An arginine on an exposed loop marks this site on a gammaproteobacterial AlpA family transcriptional regulator. Nearby lie short strands and a helix bearing a lysine and a tyrosine. The binder is an antibody Fv.

Target: MQLIKLPEVLKMVPVGKTTWYGLINSKQAPAPIQLGARSVAWDKADIEAWILKRKAANDSDLEASKN

Starting design: VH: QVQLPESGPRLVKPSETLSLTCSVSGESISNPDDPWTWIRQHPGKGLEWIGNIHYYGLAAYSPSLKTRLTISIDTSKNQFYLRLNSATAADTAVYYCARVVVTESPINGLLIVEVVWGQGTTVTVSS VL: DIVMTQSPLSLPVTPGEPASISCRSSQSLLDSDGYNNFDWYLQKPGQSPQLLIYLGSNRASGVPDRFSGSGSGTYFTLKISRVEAEDVGVYYCMQTLKLPATFGQGTKVEIK

A model of the two together, with the target as the first chain:
């Protein structure tokens, strides 16, 4: 398991910090793991899986529009 | 200016649930990404961290209290809550909520920590 | 849990004299970014605690420059260069590196 901090997450998913936390709040993105009283991190694999899931959703929508 | 009044019953009977509210004023509870915190202070003793919650629902709990403890947040009311089941005399304390915010200085990039404590509310667990 | 041990637990002072409080942690508080996840708080009589020093050595806003924090890793010191009467109260160290956050036992500072 590799844990990554917010800057590395935002390099993988190029959105603003406010947008990212908004997605987490609406249950549309992976919640972080709390490491200490003031620190969180994400499992890199969870971020990668989330990216793949969104790509699959976009590909499905594209196929539907072709019909 | 941010204020954090704690409220709830001051007397709780043993085995009942201790329930407290922290009402945040002066900013939106969803503004900071950093968590909102509960801390207590036992009579004549030191401080004990109870747990915290982020506005998006991620919470952490002190292991000694975890089986009895729930911390929750309602961003629409600008409040977060402490619920401690099966109260005992050992839960008698002054309870504080706290705002902890860590930002990066725009001048030198170094971290700045700000902490605001509520005024505290005394809860007594007694028959 | 990280154990925080303060010394001394009681510190009688004379105004105008220096004072020093130490805190030792059972594990290093230095994180991978080089910050010490360590704070000092003062609880004046009848008040809520207030942040004095954050991240080992940084004075919080409004804290007079007679207060200084030093140390790294497992050993930290709070110094008051010239104690004033308003500095009485209980001083606590706190670590925030790991869950649960933990405090020292407190050091009661009072006028002789």
């Amino acid at each position: 398991m590799q844990l990554i901090k917010l800057p590395e997450v935002l390099k993988m998913v190029p959105v603003g910090k406010t947008t990212w936390y908004g997605l987490i709040n609406s249950k549309q993105a992976p919640a972080p793991i709390q490491l200490g009283a003031r620190s969180v991190a994400w499992d890199k694999a969870d971020i990668e899986a989330w990216i793949l899931k969104r790509k699959a959703a976009n590909d499905s929508d594209l196929e539907a529009s072709k019909n | 200016q941010v204020q954090l009044p704690e409220s709830g019953p001051r007397l709780v009977k043993p085995s009942e649930t201790l329930s407290l509210t922290c009402s945040v004023s002066g900013e939106s509870i969803s503004n900071p990404d950093d968590p909102w915190t509960w801390i207590r202070q036992h009579p004549g003793k030191g401080l004990e961290w109870i747990g915290n919650i982020h506005y998006y629902g991620l919470a952490a709990y002190s292991p000694s209290l975890k089986t009895r403890l729930t911390i929750s947040i309602d961003t629409s009311k600008n409040q977060f809550y402490l619920r401690l089941n099966s109260a005992t005399a050992a839960d008698t304390a002054v309870y504080y909520c706290a705002r902890v915010v860590v930002t990066e200085s725009p001048i030198n990039g170094l971290l700045i920590v700000e902490v605001v404590w509520g005024q505290g509310t005394t809860v007594t667990v007694s028959s | 849990d990280i154990v925080m041990t303060q010394s001394p637990l009681s510190l009688p002072v004379t105004p105008g004299e220096p004072a020093s409080i130490s805190c030792r942690s059972s594990q290093s508080l230095l994180d991978s970014d080089g910050y010490n996840n360590f704070d000092w708080y003062l609880q004046k009589p009848g008040q809520s605690p207030q942040l004095l020093i954050y991240l080992g050595s940084n004075r919080a806003s409004g804290v007079p420059d007679r207060f200084s924090g030093s140390g790294s890793g497992t050993y930290f010191t709070l110094k008051i260069s010239r104690v004033e009467a308003e500095d009485v109260g209980v001083y606590y160290c706190m670590q925030t590196l790991k869950l649960p956050a933990t405090f020292g036992q407190g050091t009661k500072v009072e006028i002789k």

All structures and binding effects here are computed, and only experiments could confirm them. H: and L: mark the antibody's heavy and light chains, each numbered sequentially; target residues have no prefix.

## Round 1

The changes are H:Asp33→Thr in CDR-H1 and H:His54→Phe in CDR-H2. The aspartate forms a salt bridge with Lys17 and contacts Tyr21, while the histidine rests against Gln34.

The modelled interface improves, and both changes carry forward. H:Phe54 reaches Val40 as well as Gln34, H:Pro32 meets Tyr21, and H:Pro35 meets Arg38. Since H:Thr33 only grazes the helix, better nonpolar packing may outweigh the lost salt bridge.

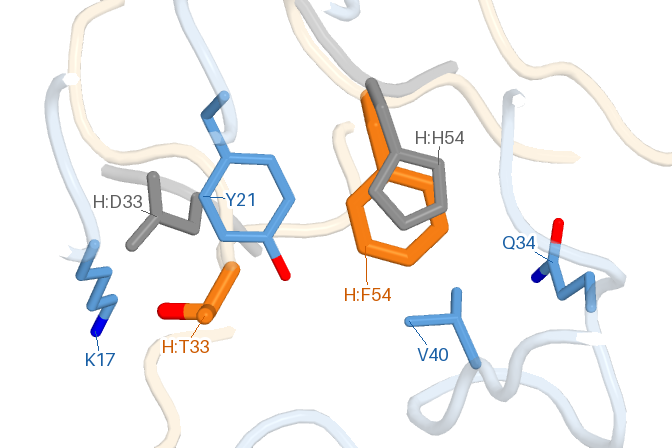
H:Asp33→Thr and H:His54→Phe near Lys17, Tyr21, Gln34 and Val40, with old side chains gray, new ones orange and target residues blue. Here and below, any dashes link polar atoms that lie close in one sampled model; only those that persist from model to model count as bonds in the text.

## Round 2

H:Thr33→Asp comes with L:Ala101→Gly in CDR-L3. The threonine grazes Lys17 and Tyr21, and the alanine just reaches Ala37.

Predicted affinity falls, although the Lys17 salt bridge returns and H:Tyr55 gains a hydrogen bond to the Tyr21 backbone. The contacts do not explain the loss; glycine might loosen CDR-L3.

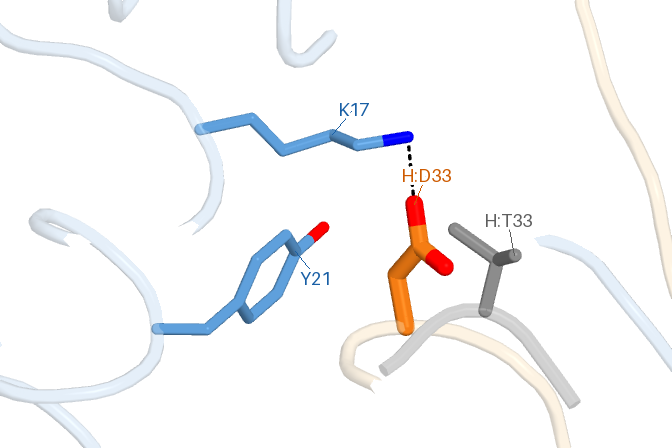
H:Thr33→Asp beside Lys17 and Tyr21.

## Round 3

H:Phe54→Met and H:Tyr56→Val replace two CDR-H2 rings. The phenylalanine contacts Gln34 and Val40; the tyrosine spans Tyr21, Ile24, Asn25 and Pro32.

The variant is far inferior by the score. Methionine keeps both partners, but valine misses Asn25. Nonpolar side chains without rings may cover this surface less fully.

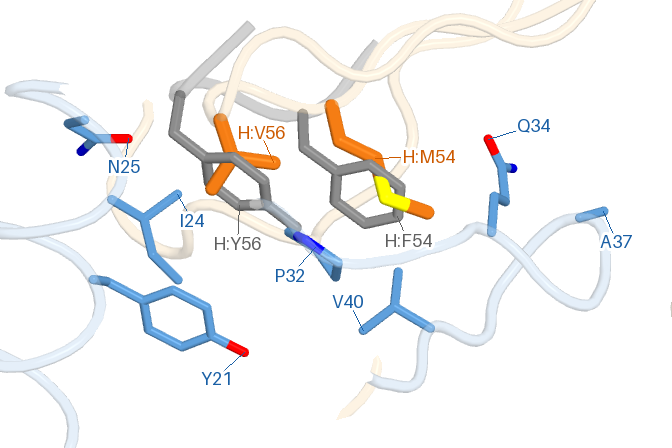
H:Phe54→Met and H:Tyr56→Val near Tyr21, Ile24, Asn25, Pro32, Gln34 and Val40.

## Round 4

H:Phe54→Lys alters the residue against Gln34 and Val40, and L:Asp39→Arg alters the CDR-L1 salt-bridge partner of Arg38.

By the model, this antibody is much less likely to bind, and its placement is uncertain. Arginine could repel Arg38, while lysine would bring a charge to nonpolar Val40.

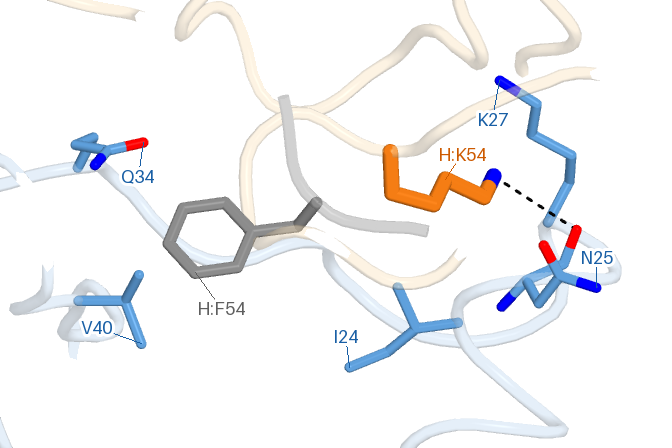
H:Phe54→Lys with Ile24, Asn25, Lys27, Gln34 and Val40.

## Round 5

H:Tyr56→Phe removes the hydroxyl from the ring between the helix and Pro32. L:Leu99→Val shortens a CDR-L3 side chain lying on Gln34 and Gly36.

The modelled interface deteriorates sharply. Phenylalanine keeps Ile24 and Pro32 but loses Tyr21 and Asn25, suggesting that the hydroxyl helps seat the ring. Valine retains its partners, though nearby L:Thr96 loses its packing with Ala37.

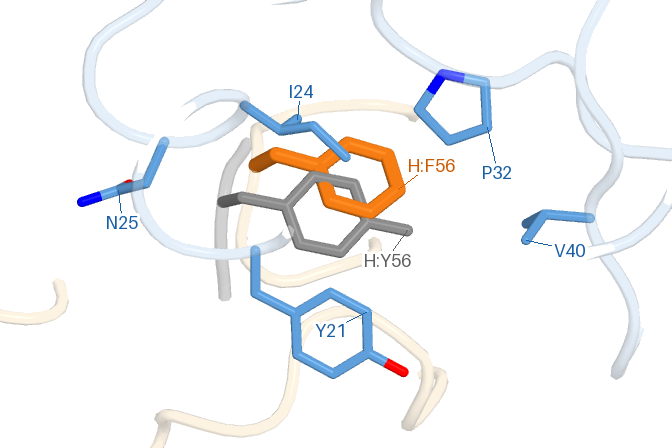
H:Tyr56→Phe among Tyr21, Ile24, Asn25, Pro32 and Val40.

## Round 6

H:Pro32→Ile replaces a proline touching Tyr21, and L:Leu99→Pro replaces the leucine on Gln34 and Gly36.

Predicted affinity falls steeply, and no reliable binding arrangement emerges. Proline restricts the backbone, so removing or adding one could reshape either loop.

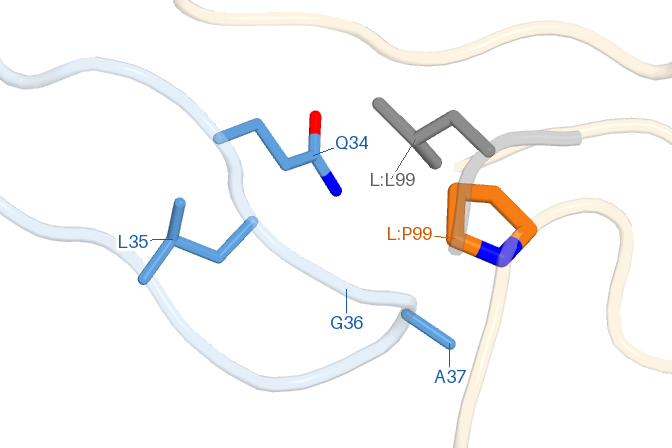
L:Leu99→Pro beside Gln34, Leu35, Gly36 and Ala37.

## Round 7

H:Thr33→Lys is paired with H:Val113→Thr in CDR-H3. Both old residues make only light contact, the threonine with Lys17 and Tyr21, the valine with Arg38.

The score places this variant far below the best design so far. H:Lys33 sits close to Lys17, making repulsion a likely cause. H:Thr113 still only brushes Arg38.

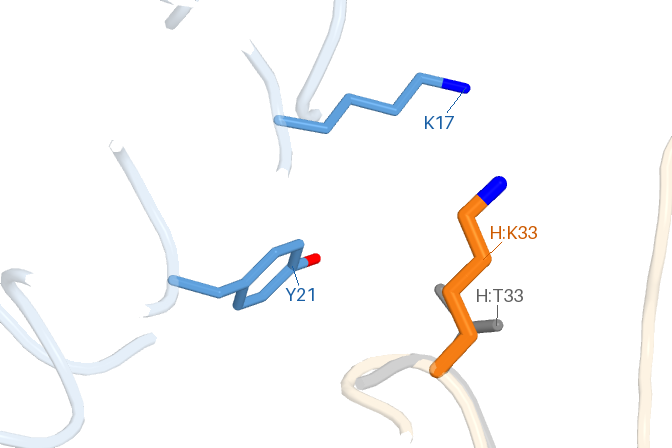
H:Thr33→Lys near Lys17 and Tyr21.

## Round 8

In CDR-H2, H:Tyr55→Phe alters a ring against Asn25, and H:Leu58→Asn alters the residue resting on the target's Pro32.

Binding becomes much less likely in the model. Phenylalanine keeps Asn25, but asparagine hardly reaches Pro32, and H:Tyr56 loses Tyr21 and Asn25. The leucine may both cover the proline and support the neighbouring tyrosine.

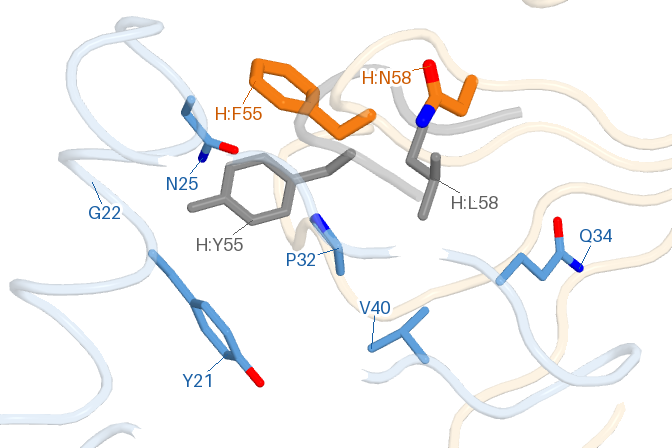
H:Tyr55→Phe and H:Leu58→Asn near Tyr21, Asn25, Pro32 and Gln34.

## Round 9

H:Ala60→Arg and L:Lys98→Arg sit at the edge of the interface. The alanine skims Gln34, and the lysine skims Leu35 and Gly36.

The result is greatly inferior by the score, with no dependable model of the complex. Arginine in place of a small alanine may crowd the strand, though no contacts are available to show this.

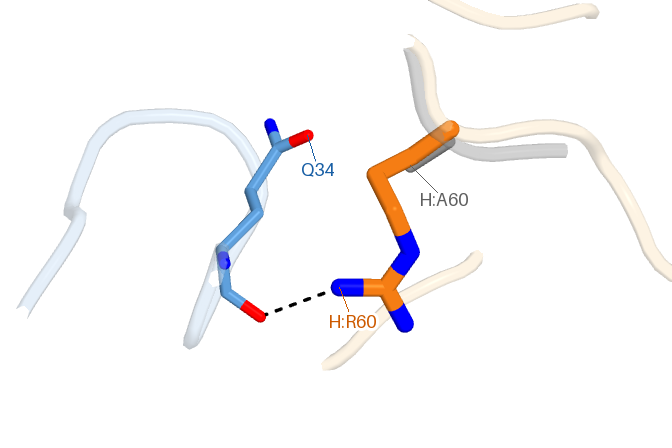
H:Ala60→Arg next to Gln34.

## Round 10

H:Thr33→Gln lengthens the side chain grazing Lys17 and Tyr21. H:Tyr56→Trp enlarges the ring on Tyr21, Ile24, Asn25 and Pro32.

There is a large fall in predicted affinity. Yet tryptophan keeps all these partners, and glutamine settles against Lys17 and Tyr21. H:Pro32 loses Tyr21, so the added bulk may shift the fit, but the contacts hardly explain so large a drop.

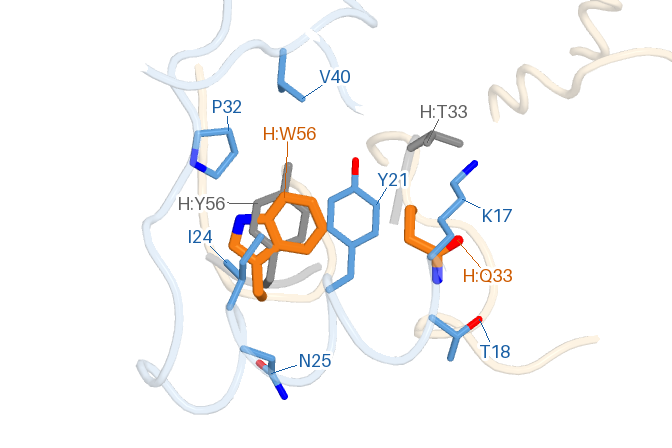
H:Thr33→Gln and H:Tyr56→Trp near Lys17, Tyr21, Ile24, Asn25 and Pro32.

## Round 11

H:Tyr56→Leu replaces the ring spanning the helix and Pro32, while H:Val113→Leu extends a residue brushing Arg38.

The modelled interface deteriorates severely, leaving the antibody's position unresolved. Leucine may lack the reach and shape of tyrosine, or the larger H:Leu113 may crowd Arg38.

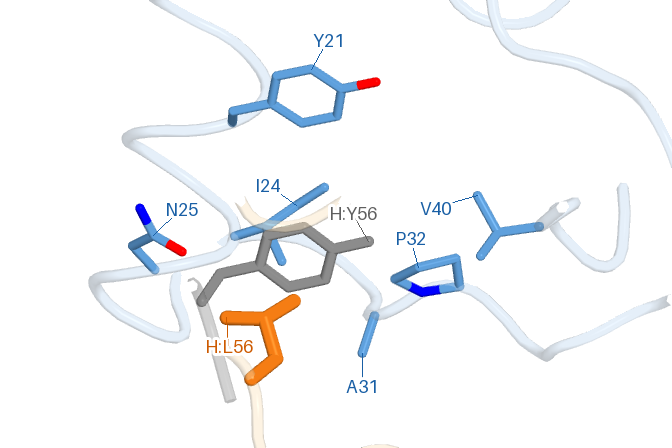
H:Tyr56→Leu among Tyr21, Ile24, Asn25, Ala31, Pro32 and Val40.

## Round 12

H:Thr33→Ile and H:Tyr56→Thr both face the helix. The old threonine just reaches Lys17 and Tyr21; the tyrosine covers Tyr21, Ile24, Asn25 and Pro32.

Predicted affinity drops far below that of the best design so far. Isoleucine lies against Lys17 and Tyr21, but H:Thr56 retains only Asn25, and H:Pro32 loses Tyr21. A small hydroxyl-bearing residue probably cannot supply the ring's coverage.

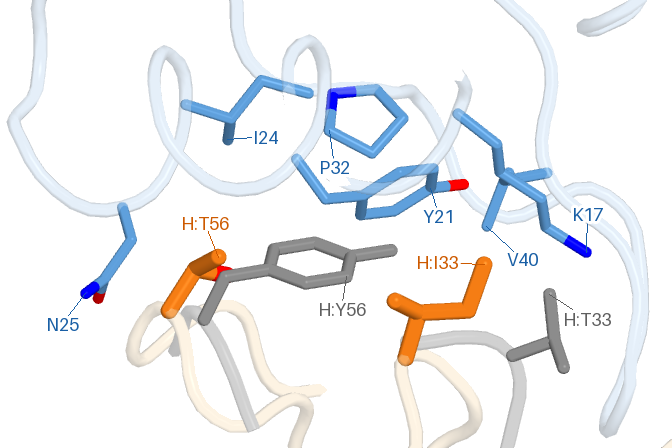
H:Thr33→Ile and H:Tyr56→Thr near Lys17, Tyr21, Ile24, Asn25 and Pro32.

## Round 13

L:Thr96→Glu and L:Leu99→Tyr both fall in CDR-L3. The threonine nestles against Ala37 and Arg38 and shares a backbone hydrogen bond with Ala37; the leucine covers Gln34 and Gly36.

The model finds binding far less likely and cannot place the antibody with confidence. Glutamate's charge could suit Arg38, but either larger side chain may prevent the close approach of the backbones.

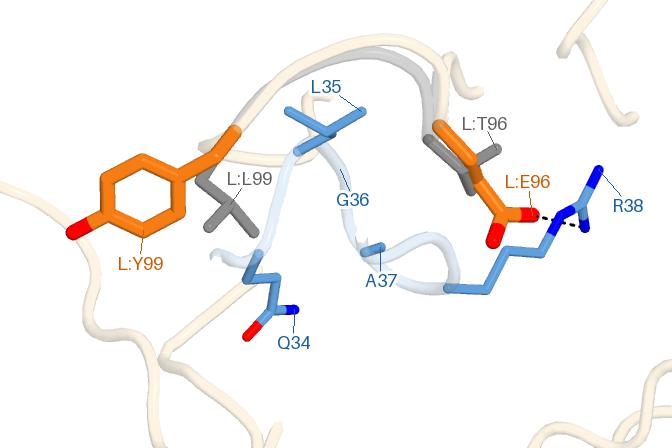
L:Thr96→Glu and L:Leu99→Tyr along Gln34, Leu35, Gly36, Ala37 and Arg38.

## Round 14

H:Thr33→Asp is combined with H:Val101→Arg in CDR-H3. The threonine grazes Lys17 and Tyr21, and the valine has no consistent target contact.

This variant is superior by the score and becomes the best design so far. H:Asp33 restores the Lys17 salt bridge, and H:Leu58 adds Gln34. H:Arg101 makes no lasting target contact, so any benefit from it is probably indirect. The same aspartate appears in round 2 with the opposite outcome, so the accompanying change seems to matter.

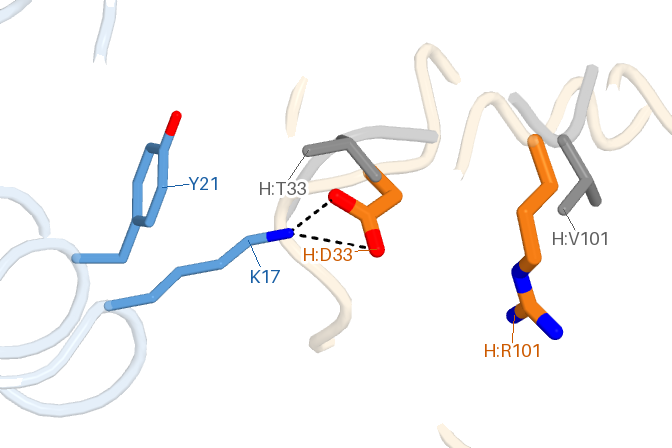
H:Thr33→Asp facing Lys17 and Tyr21, with H:Val101→Arg.

## Round 15

H:Tyr56→Ala removes the ring on Tyr21, Ile24, Asn25 and Pro32, and L:Asp39→Ser removes the charge paired with Arg38.

Predicted affinity falls heavily, and no trustworthy complex emerges. Losing broad packing and a salt bridge together probably leaves too little to anchor the antibody.

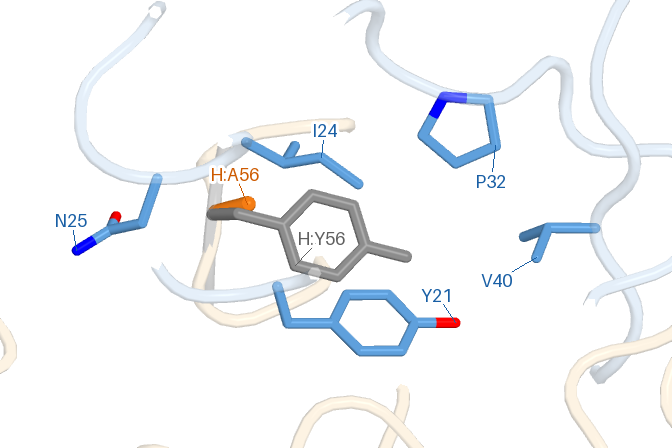
H:Tyr56→Ala laid onto the earlier design's pose, with Tyr21, Ile24, Asn25, Pro32 and Val40.

## The final design

The best design overall comes from round 14. It differs from the start by H:His54→Phe and H:Val101→Arg, is far superior to it by the score, and has a confidently predicted interface.

Final design: VH: QVQLPESGPRLVKPSETLSLTCSVSGESISNPDDPWTWIRQHPGKGLEWIGNIFYYGLAAYSPSLKTRLTISIDTSKNQFYLRLNSATAADTAVYYCARVRVTESPINGLLIVEVVWGQGTTVTVSS VL: DIVMTQSPLSLPVTPGEPASISCRSSQSLLDSDGYNNFDWYLQKPGQSPQLLIYLGSNRASGVPDRFSGSGSGTYFTLKISRVEAEDVGVYYCMQTLKLPATFGQGTKVEIK

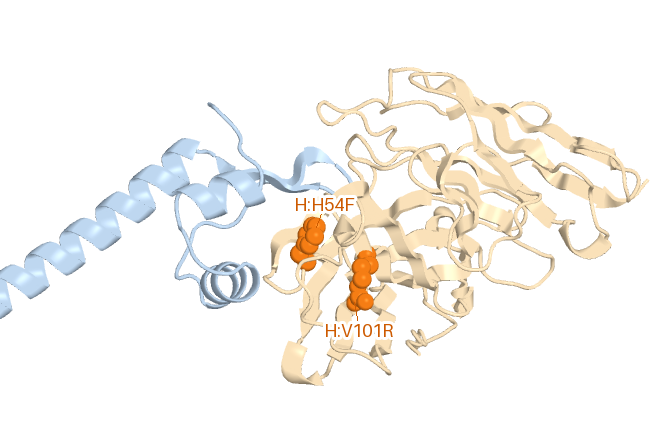
The final complex, with the target pale blue, the binder pale orange and side chains that differ from the start as orange spheres.

## What the target favors

Because every round pairs changes, preferences at single positions remain inferences. The predictions favor a CDR-H2 rich in rings: H:Phe54 on Gln34 and Val40, H:Tyr55 on the helix, and H:Tyr56 spanning Tyr21, Ile24, Asn25 and Pro32, with nonpolar H:Leu58 alongside. Every variant replacing H:Tyr56 fares much worse, even with another aromatic residue.

The target's positive charges are met by aspartates: H:Asp33 at Lys17 (where threonine is also tolerated), L:Asp39 at Arg38 and L:Asp33 at Lys5. H:Pro35 and the CDR-H3 valines pack around Arg38, while H:Pro32 rests on Tyr21. Along Gln34 to Ala37, the model favors a close fit, with hydrogen bonds from H:Asn52 and compact L:Thr96, and nonpolar cover from L:Leu99.

The predictions argue against positive charge facing Lys17 or Arg38, extra bulk at H:Ala60, L:Thr96 or L:Leu99, and adding or removing prolines in the contacting loops.